# An antibody Fv against a bacterial DUF86 protein

The target was a bacterial DUF86 domain-containing protein, possibly a single domain of it. The site was a largely helical surface with adjoining loops, mixing aromatic, aliphatic and charged side chains.

Target sequence: MELLQKLKLLEENISILENIKEHVKLEDITANKRYEWELRYGLFESIQIIIDVSCKVTSYYNLGNPKNYRECIELLGKFNYINASHIKKYISMIGLRNLLIHEYATIDSEKLYDFLNSIDDFKNFIEEIRSNI

Starting Fv: VH: QVQLQQSGPELVRPGVSVKISCKGSGHTLDYTVIHWVRQSHVKSLEWIGVIAPFLGVINYNQRFKGKATMTVDKSSSTAYLELARLTSEDSAIYYCSRSRAYLDEKEVYWGQGTTLTVSS VL: DIMLTQSPLSLPVSLGDQASISCRSSQGLLLIYGYNGLEWYLQKPGQSPKLLIYKASTRASGVPDRFSGSGSGTDFILKISRVEAEDLGVYYCFQLFQSPLTFGGGTKLEIK

Here is the predicted structure of the unmutated complex.
């Protein structure tokens, strides 16, 4: 099942991001480009999986005809596949993903490091999807 | 027809501060990234900084730290650039630009510019 | 700071000519996502800049296909296959690879 494989990949990415949060300091990010790249790509890929899963669940259960990534998440909330109180957080992740790829240099290392706090949101997404599919 | 409307020209004495506004119409500020840029005859285009209020991102060009302050009023869809301790070297046209992504397509809109003249 | 050097500074053309504008970066601009953090803007006389190309080679919406961007790493080119009167103005490259974000010095496309 492609959906379950994507959720497993997201779990693997979360483990990597947790390892970074636990063992890599902000000063290591500023001093070593490889850590910055790992963090940037790990955040990007995790959010992209959330988007892909959201749109795939929307299609599989025929929840609507979304015209963009935001609408996929909104439909999941409308039909209770994710917690409606979390919709704003998940939608803001689309904004972060767009910033990472279209406005690469606008996020400094301190702010990038702060986005490791999104790991709990990634975990919540997995739990919510699994509970309702 | 997205339009960014900036406040009008400013003629000021050295040492004062000014606050330039940039108001968007036809769109919400959701997921909008706002850049401030100035243009002078001598240095052409200079990037001042960027603000993305929905993510709490603020990043200034080091050359403008202490000079420029960027803020956004979400309720009025208005971005502000405040410039402090003005000198004649700050005379330029100041632009706001707003970017957003729709799927993977990038869209960028610019205000009309605000001319700032600092004269003694 | 990343320096972007454009050449030529002024490019006189006849309408219908092909034009090429170069932008050279002091550092590589290839992002981890596999594309370059470089954009091209056109500023027509008396107007604000307008985005033409992003990711070095992707045309923005509404930009005619006579505009094309190419290059990677440190060397980038904007080409106009048949210059029209509306294409006249100053072209700027702009990098989003590293803060502070920086512009090239500009290339003025003008009638010969």

Binder residues are marked HC (heavy chain) or LC (light chain), and unmarked residues belong to the target. Numbering is sequential along each chain and follows no antibody scheme. All structures, and all verdicts on binding, were computed rather than measured. Each step mutated the incumbent, the best design up to that point.

## The hydrophobic contacts of both chains

Step 1 changed HC V to K at position 33, V to Y at 57 and L to D at 103, plus LC Y to G at 33. The set was expected to lower affinity sharply. HC V33 and HC V57 had rested against L99, HC L103 against N68 and Y69, and LC Y33 against a patch including Y41, F44 and I101. The variant could not be placed reliably on the target. Charges at packing positions and a deleted ring were plausible causes, but none could be singled out.

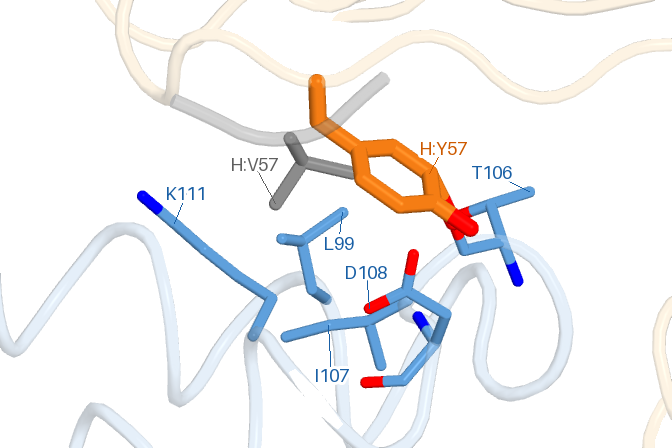
HC V to Y at 57 near L99, T106 and K111, with the old side chain gray, the new one orange and target residues blue. Throughout, dashed lines are the polar contacts of just the one model drawn; a bond that most other predictions lack is treated as absent in the text.

Step 2 made HC Y to I at 31 and L to M at 55, with LC I to D at 32 and L to T at 101. With these, the predicted complex was far less stable. HC I31 gave up the tyrosine's packing on R70 and I91, while LC D32 lost hold of W37 and Y41, an aromatic surface ill suited to a carboxylate. HC M55 still lay on G95, L96 and L99 but lacked the backbone hydrogen bond to K111. LC position 101 remained peripheral.

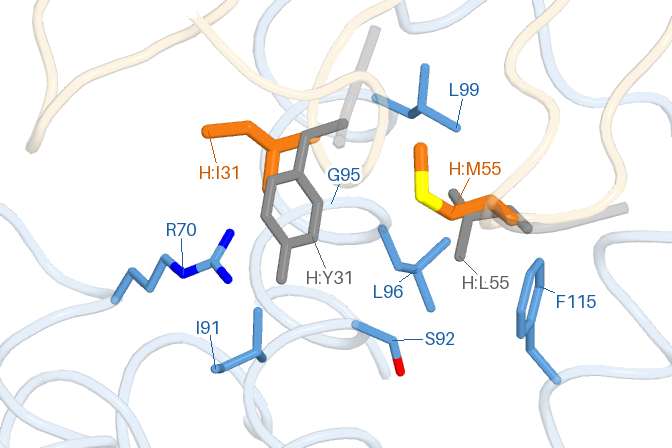
HC L to M at 55 and Y to I at 31, with R70, I91, G95, L96 and L99.

## The surface from L99 to T106 and its aromatic flank

Step 3 was LC Q to Y at position 98. It boosted predicted binding and was carried forward. Both side chains only grazed A105, so direct contact did not explain the gain. The heavy chain shifted instead: HC Y31 reached S92, HC A101 made a backbone hydrogen bond to N98, and HC S99 lost its bond to E103. The effect may have been indirect.

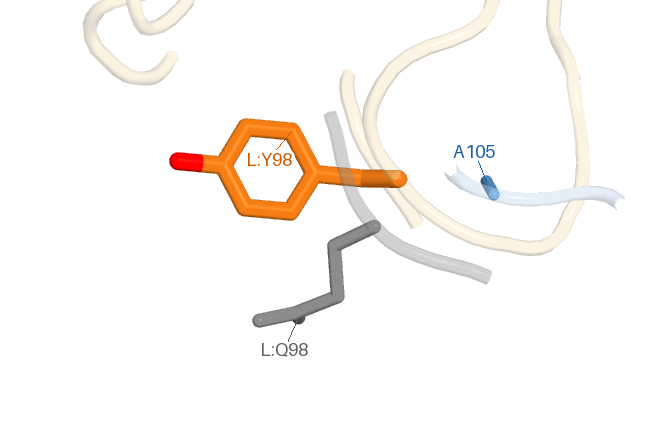
LC Q to Y at 98, beside A105.

Step 4 paired HC S to Y at 99 with LC Y to F at 33. The binder was predicted to outperform the incumbent, and both mutations were kept. Where serine had scarcely reached E103, HC Y99 packed against it and L99, apparently filling spare room. LC F33 lost a hydrogen bond to the Y41 backbone but added R40 and I101 to its packing on Y41 and F44. This step alone could not divide the credit.

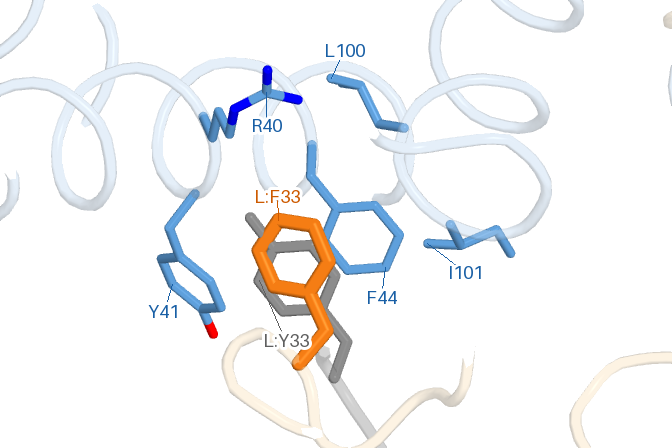
LC Y to F at 33, among R40, Y41, F44, L100 and I101.

Step 5 tried LC I to L at 32. Predicted affinity stayed about the same, and the incumbent remained. Both isomers packed on W37 and Y104, suggesting that the branching pattern mattered little.

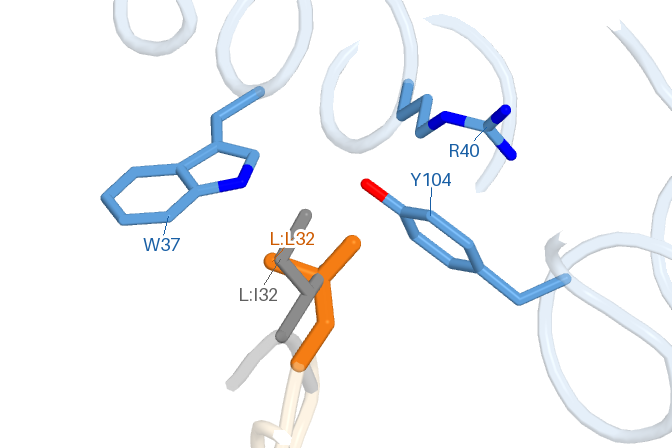
LC I to L at 32, with W37, R40 and Y104.

Step 6 combined HC N to F at 59 and Y to D at 99 with LC I to F at 32 and K to L at 55. These were expected to lower affinity. HC F59 replaced hydrogen bonds to the A105 and T106 backbone with simple packing on T106. HC D99 put a negative charge beside E103, where repulsion was likely. LC F32 kept W37 but lost Y104, and LC L55 added I101 to its H102 contact. The polar penalties probably outweighed the new packing.

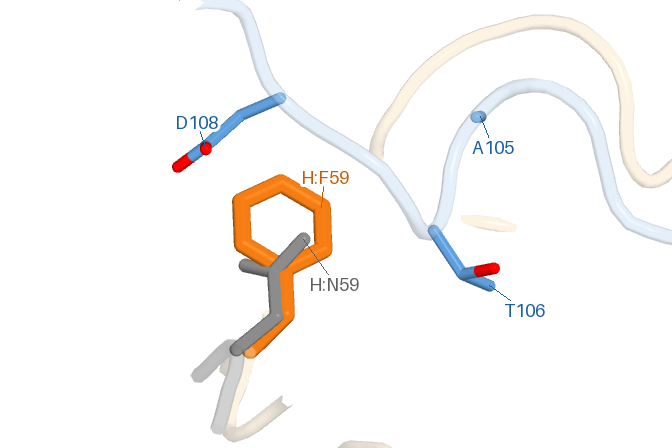
HC N to F at 59, near A105, T106 and D108.

Step 7 was HC Y to F at 99 alone. It left the modelled complex far less stable. The ring still met E103 but no longer L99. Since only a hydroxyl had been removed, that group appeared important, although this incumbent's model showed no hydrogen bond from it to the target.

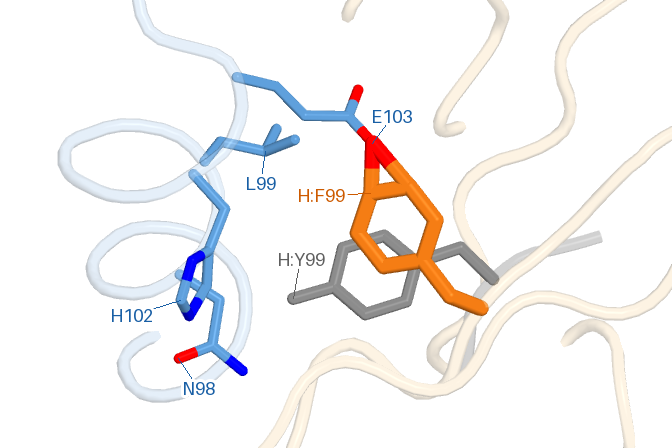
HC Y to F at 99, with N98, L99, H102 and E103.

Step 8 made HC V to N at 50, Y to D at 99 and L to I at 103, plus LC S to R at 99. Together they greatly reduced predicted binding. Some new contacts looked attractive: HC N50 hydrogen-bonded to T106, and LC R99 formed a salt bridge with D108. However, HC D99 again brought like charge to E103, and HC I103 packed on Y69 and R97 without the former backbone bond to N98. HC N59 also lost its bond to A105. Added polar pairs evidently did not compensate.

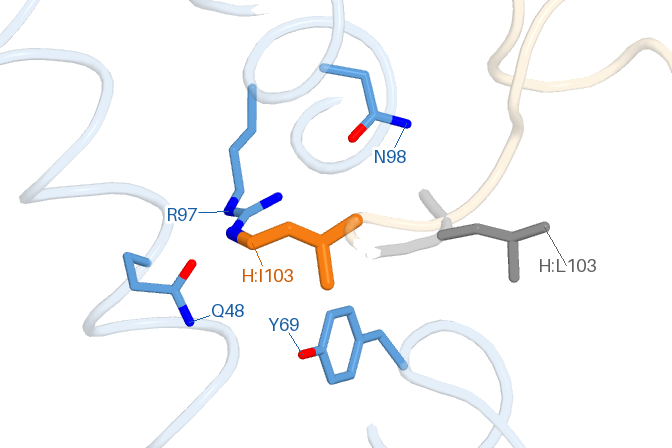
HC L to I at 103 near Y69, R97 and N98, with the old binder laid onto the new pose.

## The R70 edge and the neighbours of E103

Step 9 changed HC V to I at 57 and Y to D at 102, with LC G to L at 37 and F to L at 97. The variant was predicted to beat the incumbent, and all four mutations were carried forward. HC D102 turned plain packing on R70 into a salt bridge and also touched I91. LC L37 reached H102 and Y104, where glycine had made no lasting contact. HC I57 and LC L97 kept their predecessors' partners, K111 and Y104. Charge pairing and gap filling were the likeliest benefits, though neither was tested alone.

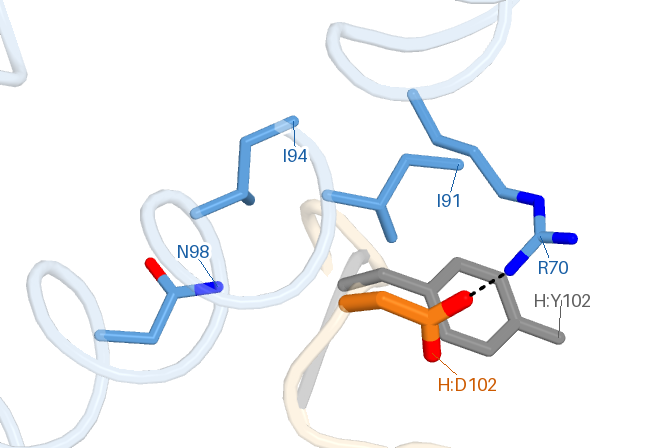
HC Y to D at 102, with R70, I91, I94 and N98.

Step 10 joined HC F to S at 54 with HC Y to F at 99. Predicted affinity went down. HC F54 had covered S92 and G95, which the small serine largely left to HC L55. In this incumbent HC Y99 hydrogen-bonded to E103, a bond phenylalanine could not make. That offered a reason for the result of step 7, and left the cost of HC S54 uncertain.

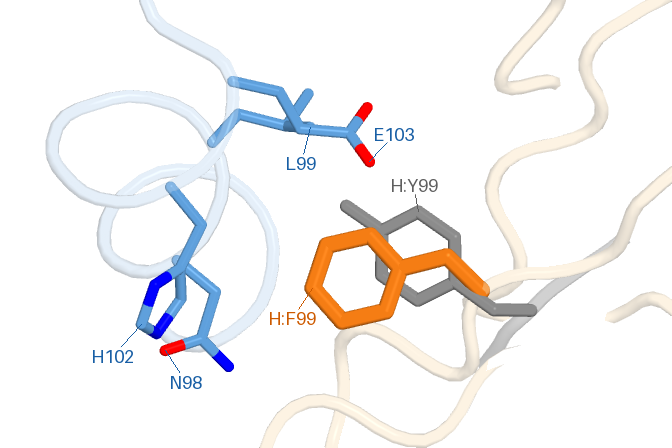
HC Y to F at 99, beside L99 and E103.

Step 11 tried HC Y to H at 31 and LC K to F at 55. The pair was expected to leave affinity intact and was not adopted. HC H31 preserved packing on I91 and S92 and added a hydrogen bond to S92. LC F55 extended from H102 to I101. The extra contacts brought no clear net gain.

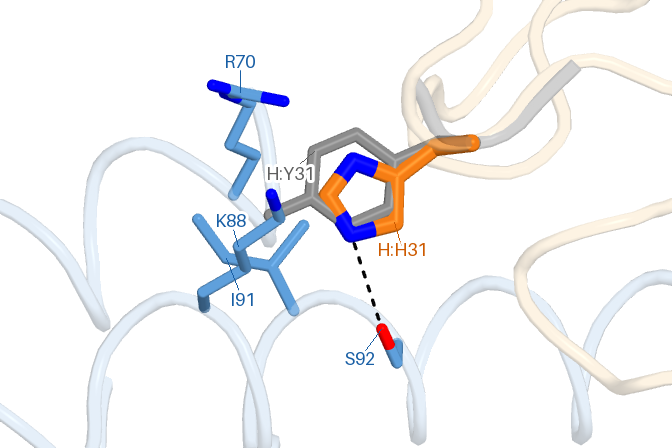
HC Y to H at 31, with K88, I91 and S92.

## The Y41 patch and the central loops

Step 12 returned LC F to Y at 33. The predicted complex was about as stable as before, so the phenylalanine stayed. Tyrosine gained hydrogen bonds to the R40 and Y41 backbone while losing F44 and L100, apparently an even trade. This suggested that the gain in step 4 came mainly from HC Y99.

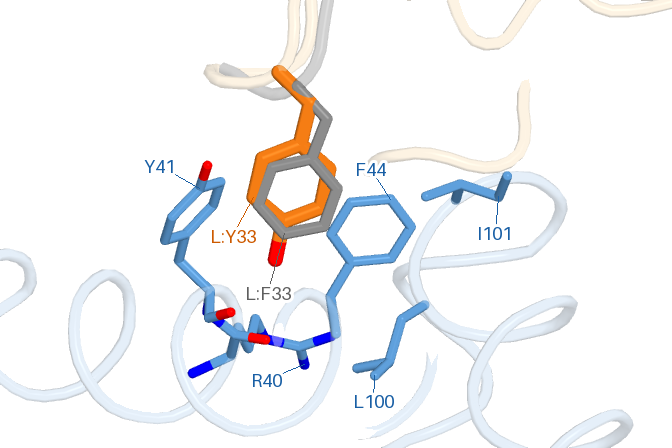
LC F to Y at 33, with R40, Y41, F44 and I101.

Step 13 made HC Y to F at 99, R to K at 100 and K to G at 106, plus LC F to D at 33. The combination reduced predicted binding. E103 lost both its hydrogen bond from HC Y99 and its salt bridge with HC K106. LC D33 disengaged from the mostly nonpolar Y41 patch. HC K100 avoided the arginine's like-charge approach to R70, but any relief was outweighed.

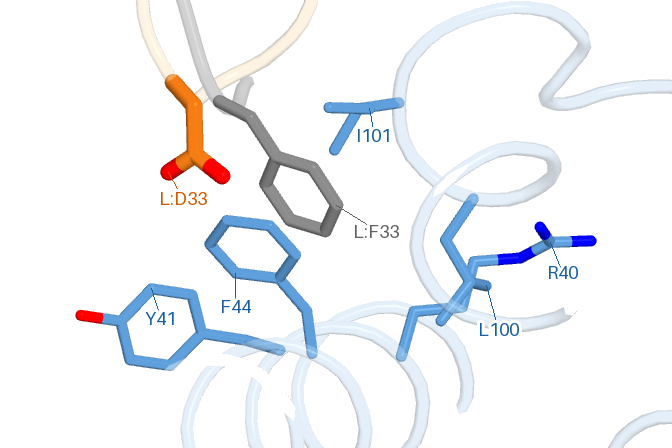
LC F to D at 33, near R40, Y41, F44, L100 and I101.

Step 14 introduced HC A to Y at 101 and LC L to F at 96. The binder was predicted to fall far short of the incumbent. HC Y101 retained the contacts with G95 and N98. LC F96 still packed on E103 and bonded backbone to backbone with A105, but lost the matching bond to Y104. That change hardly explained so large a drop. Crowding by either ring was a possibility.

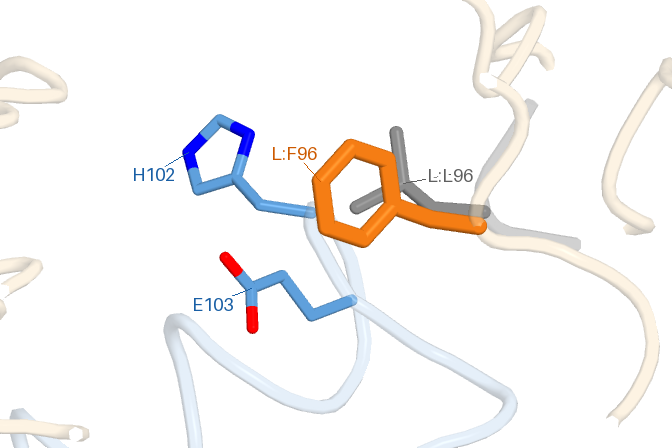
LC L to F at 96, with H102 and E103.

Step 15 was LC F to V at 33. Predicted affinity held roughly level, and the incumbent stayed. Valine touched only Y41, giving up R40, F44, L100 and I101. The ring's broad footprint therefore seemed to contribute less than its appearance suggested.

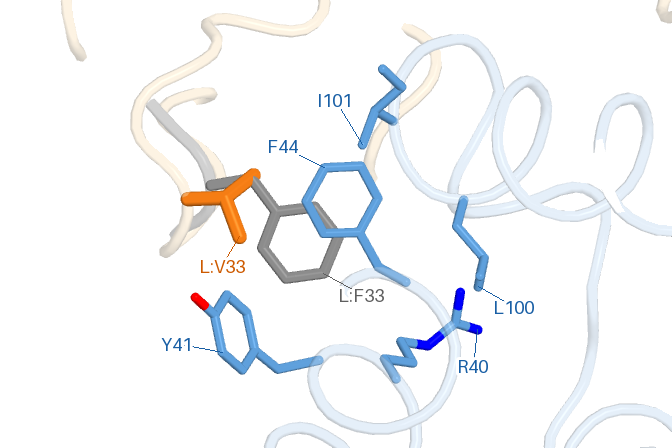
LC F to V at 33, with R40, Y41, F44, L100 and I101.

## What the target wants

The best design came from step 9 and was predicted to bind far better than the start, with a confidently modelled interface. It carried HC I57, Y99 and D102, and LC F33, L37, L97 and Y98.

Final Fv: VH: QVQLQQSGPELVRPGVSVKISCKGSGHTLDYTVIHWVRQSHVKSLEWIGVIAPFLGIINYNQRFKGKATMTVDKSSSTAYLELARLTSEDSAIYYCSRYRADLDEKEVYWGQGTTLTVSS VL: DIMLTQSPLSLPVSLGDQASISCRSSQGLLLIFGYNLLEWYLQKPGQSPKLLIYKASTRASGVPDRFSGSGSGTDFILKISRVEAEDLGVYYCFQLLYSPLTFGGGTKLEIK

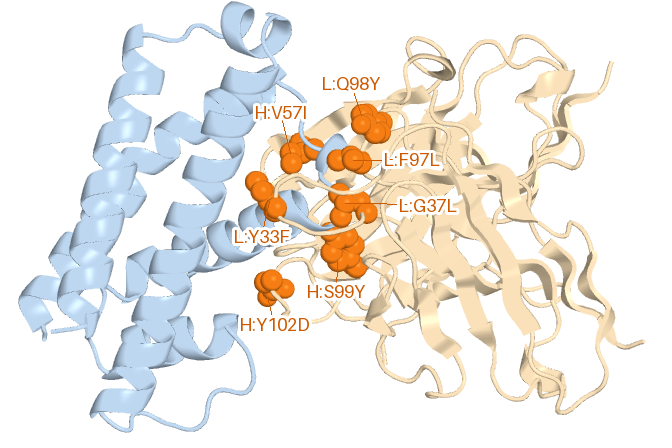
The final complex, target pale blue and binder pale orange, with side chains that differ from the start as orange spheres.

The predictions favored surrounding E103 with polar partners: HC H35, HC K106 and, most clearly, tyrosine at HC 99. Every variant with phenylalanine or aspartate at that position fared worse. They also favored tyrosine at LC 98, for reasons the contacts left unclear. An acid at HC 102 facing R70 and a leucine at LC 37 against H102 and Y104 were supported only as part of a group.

The modelled interface also rested on hydrophobic HC F54 and L55 along the helix around G95, and on hydrogen bonds from HC N59 and LC L96 to the target backbone between Y104 and T106. The aromatic flank was more permissive, accepting I or L at LC 32 and F, Y or V at LC 33. On the evidence of combined mutations, the predictions favored avoiding acids on that flank and bulky rings introduced together at HC 101 and LC 96.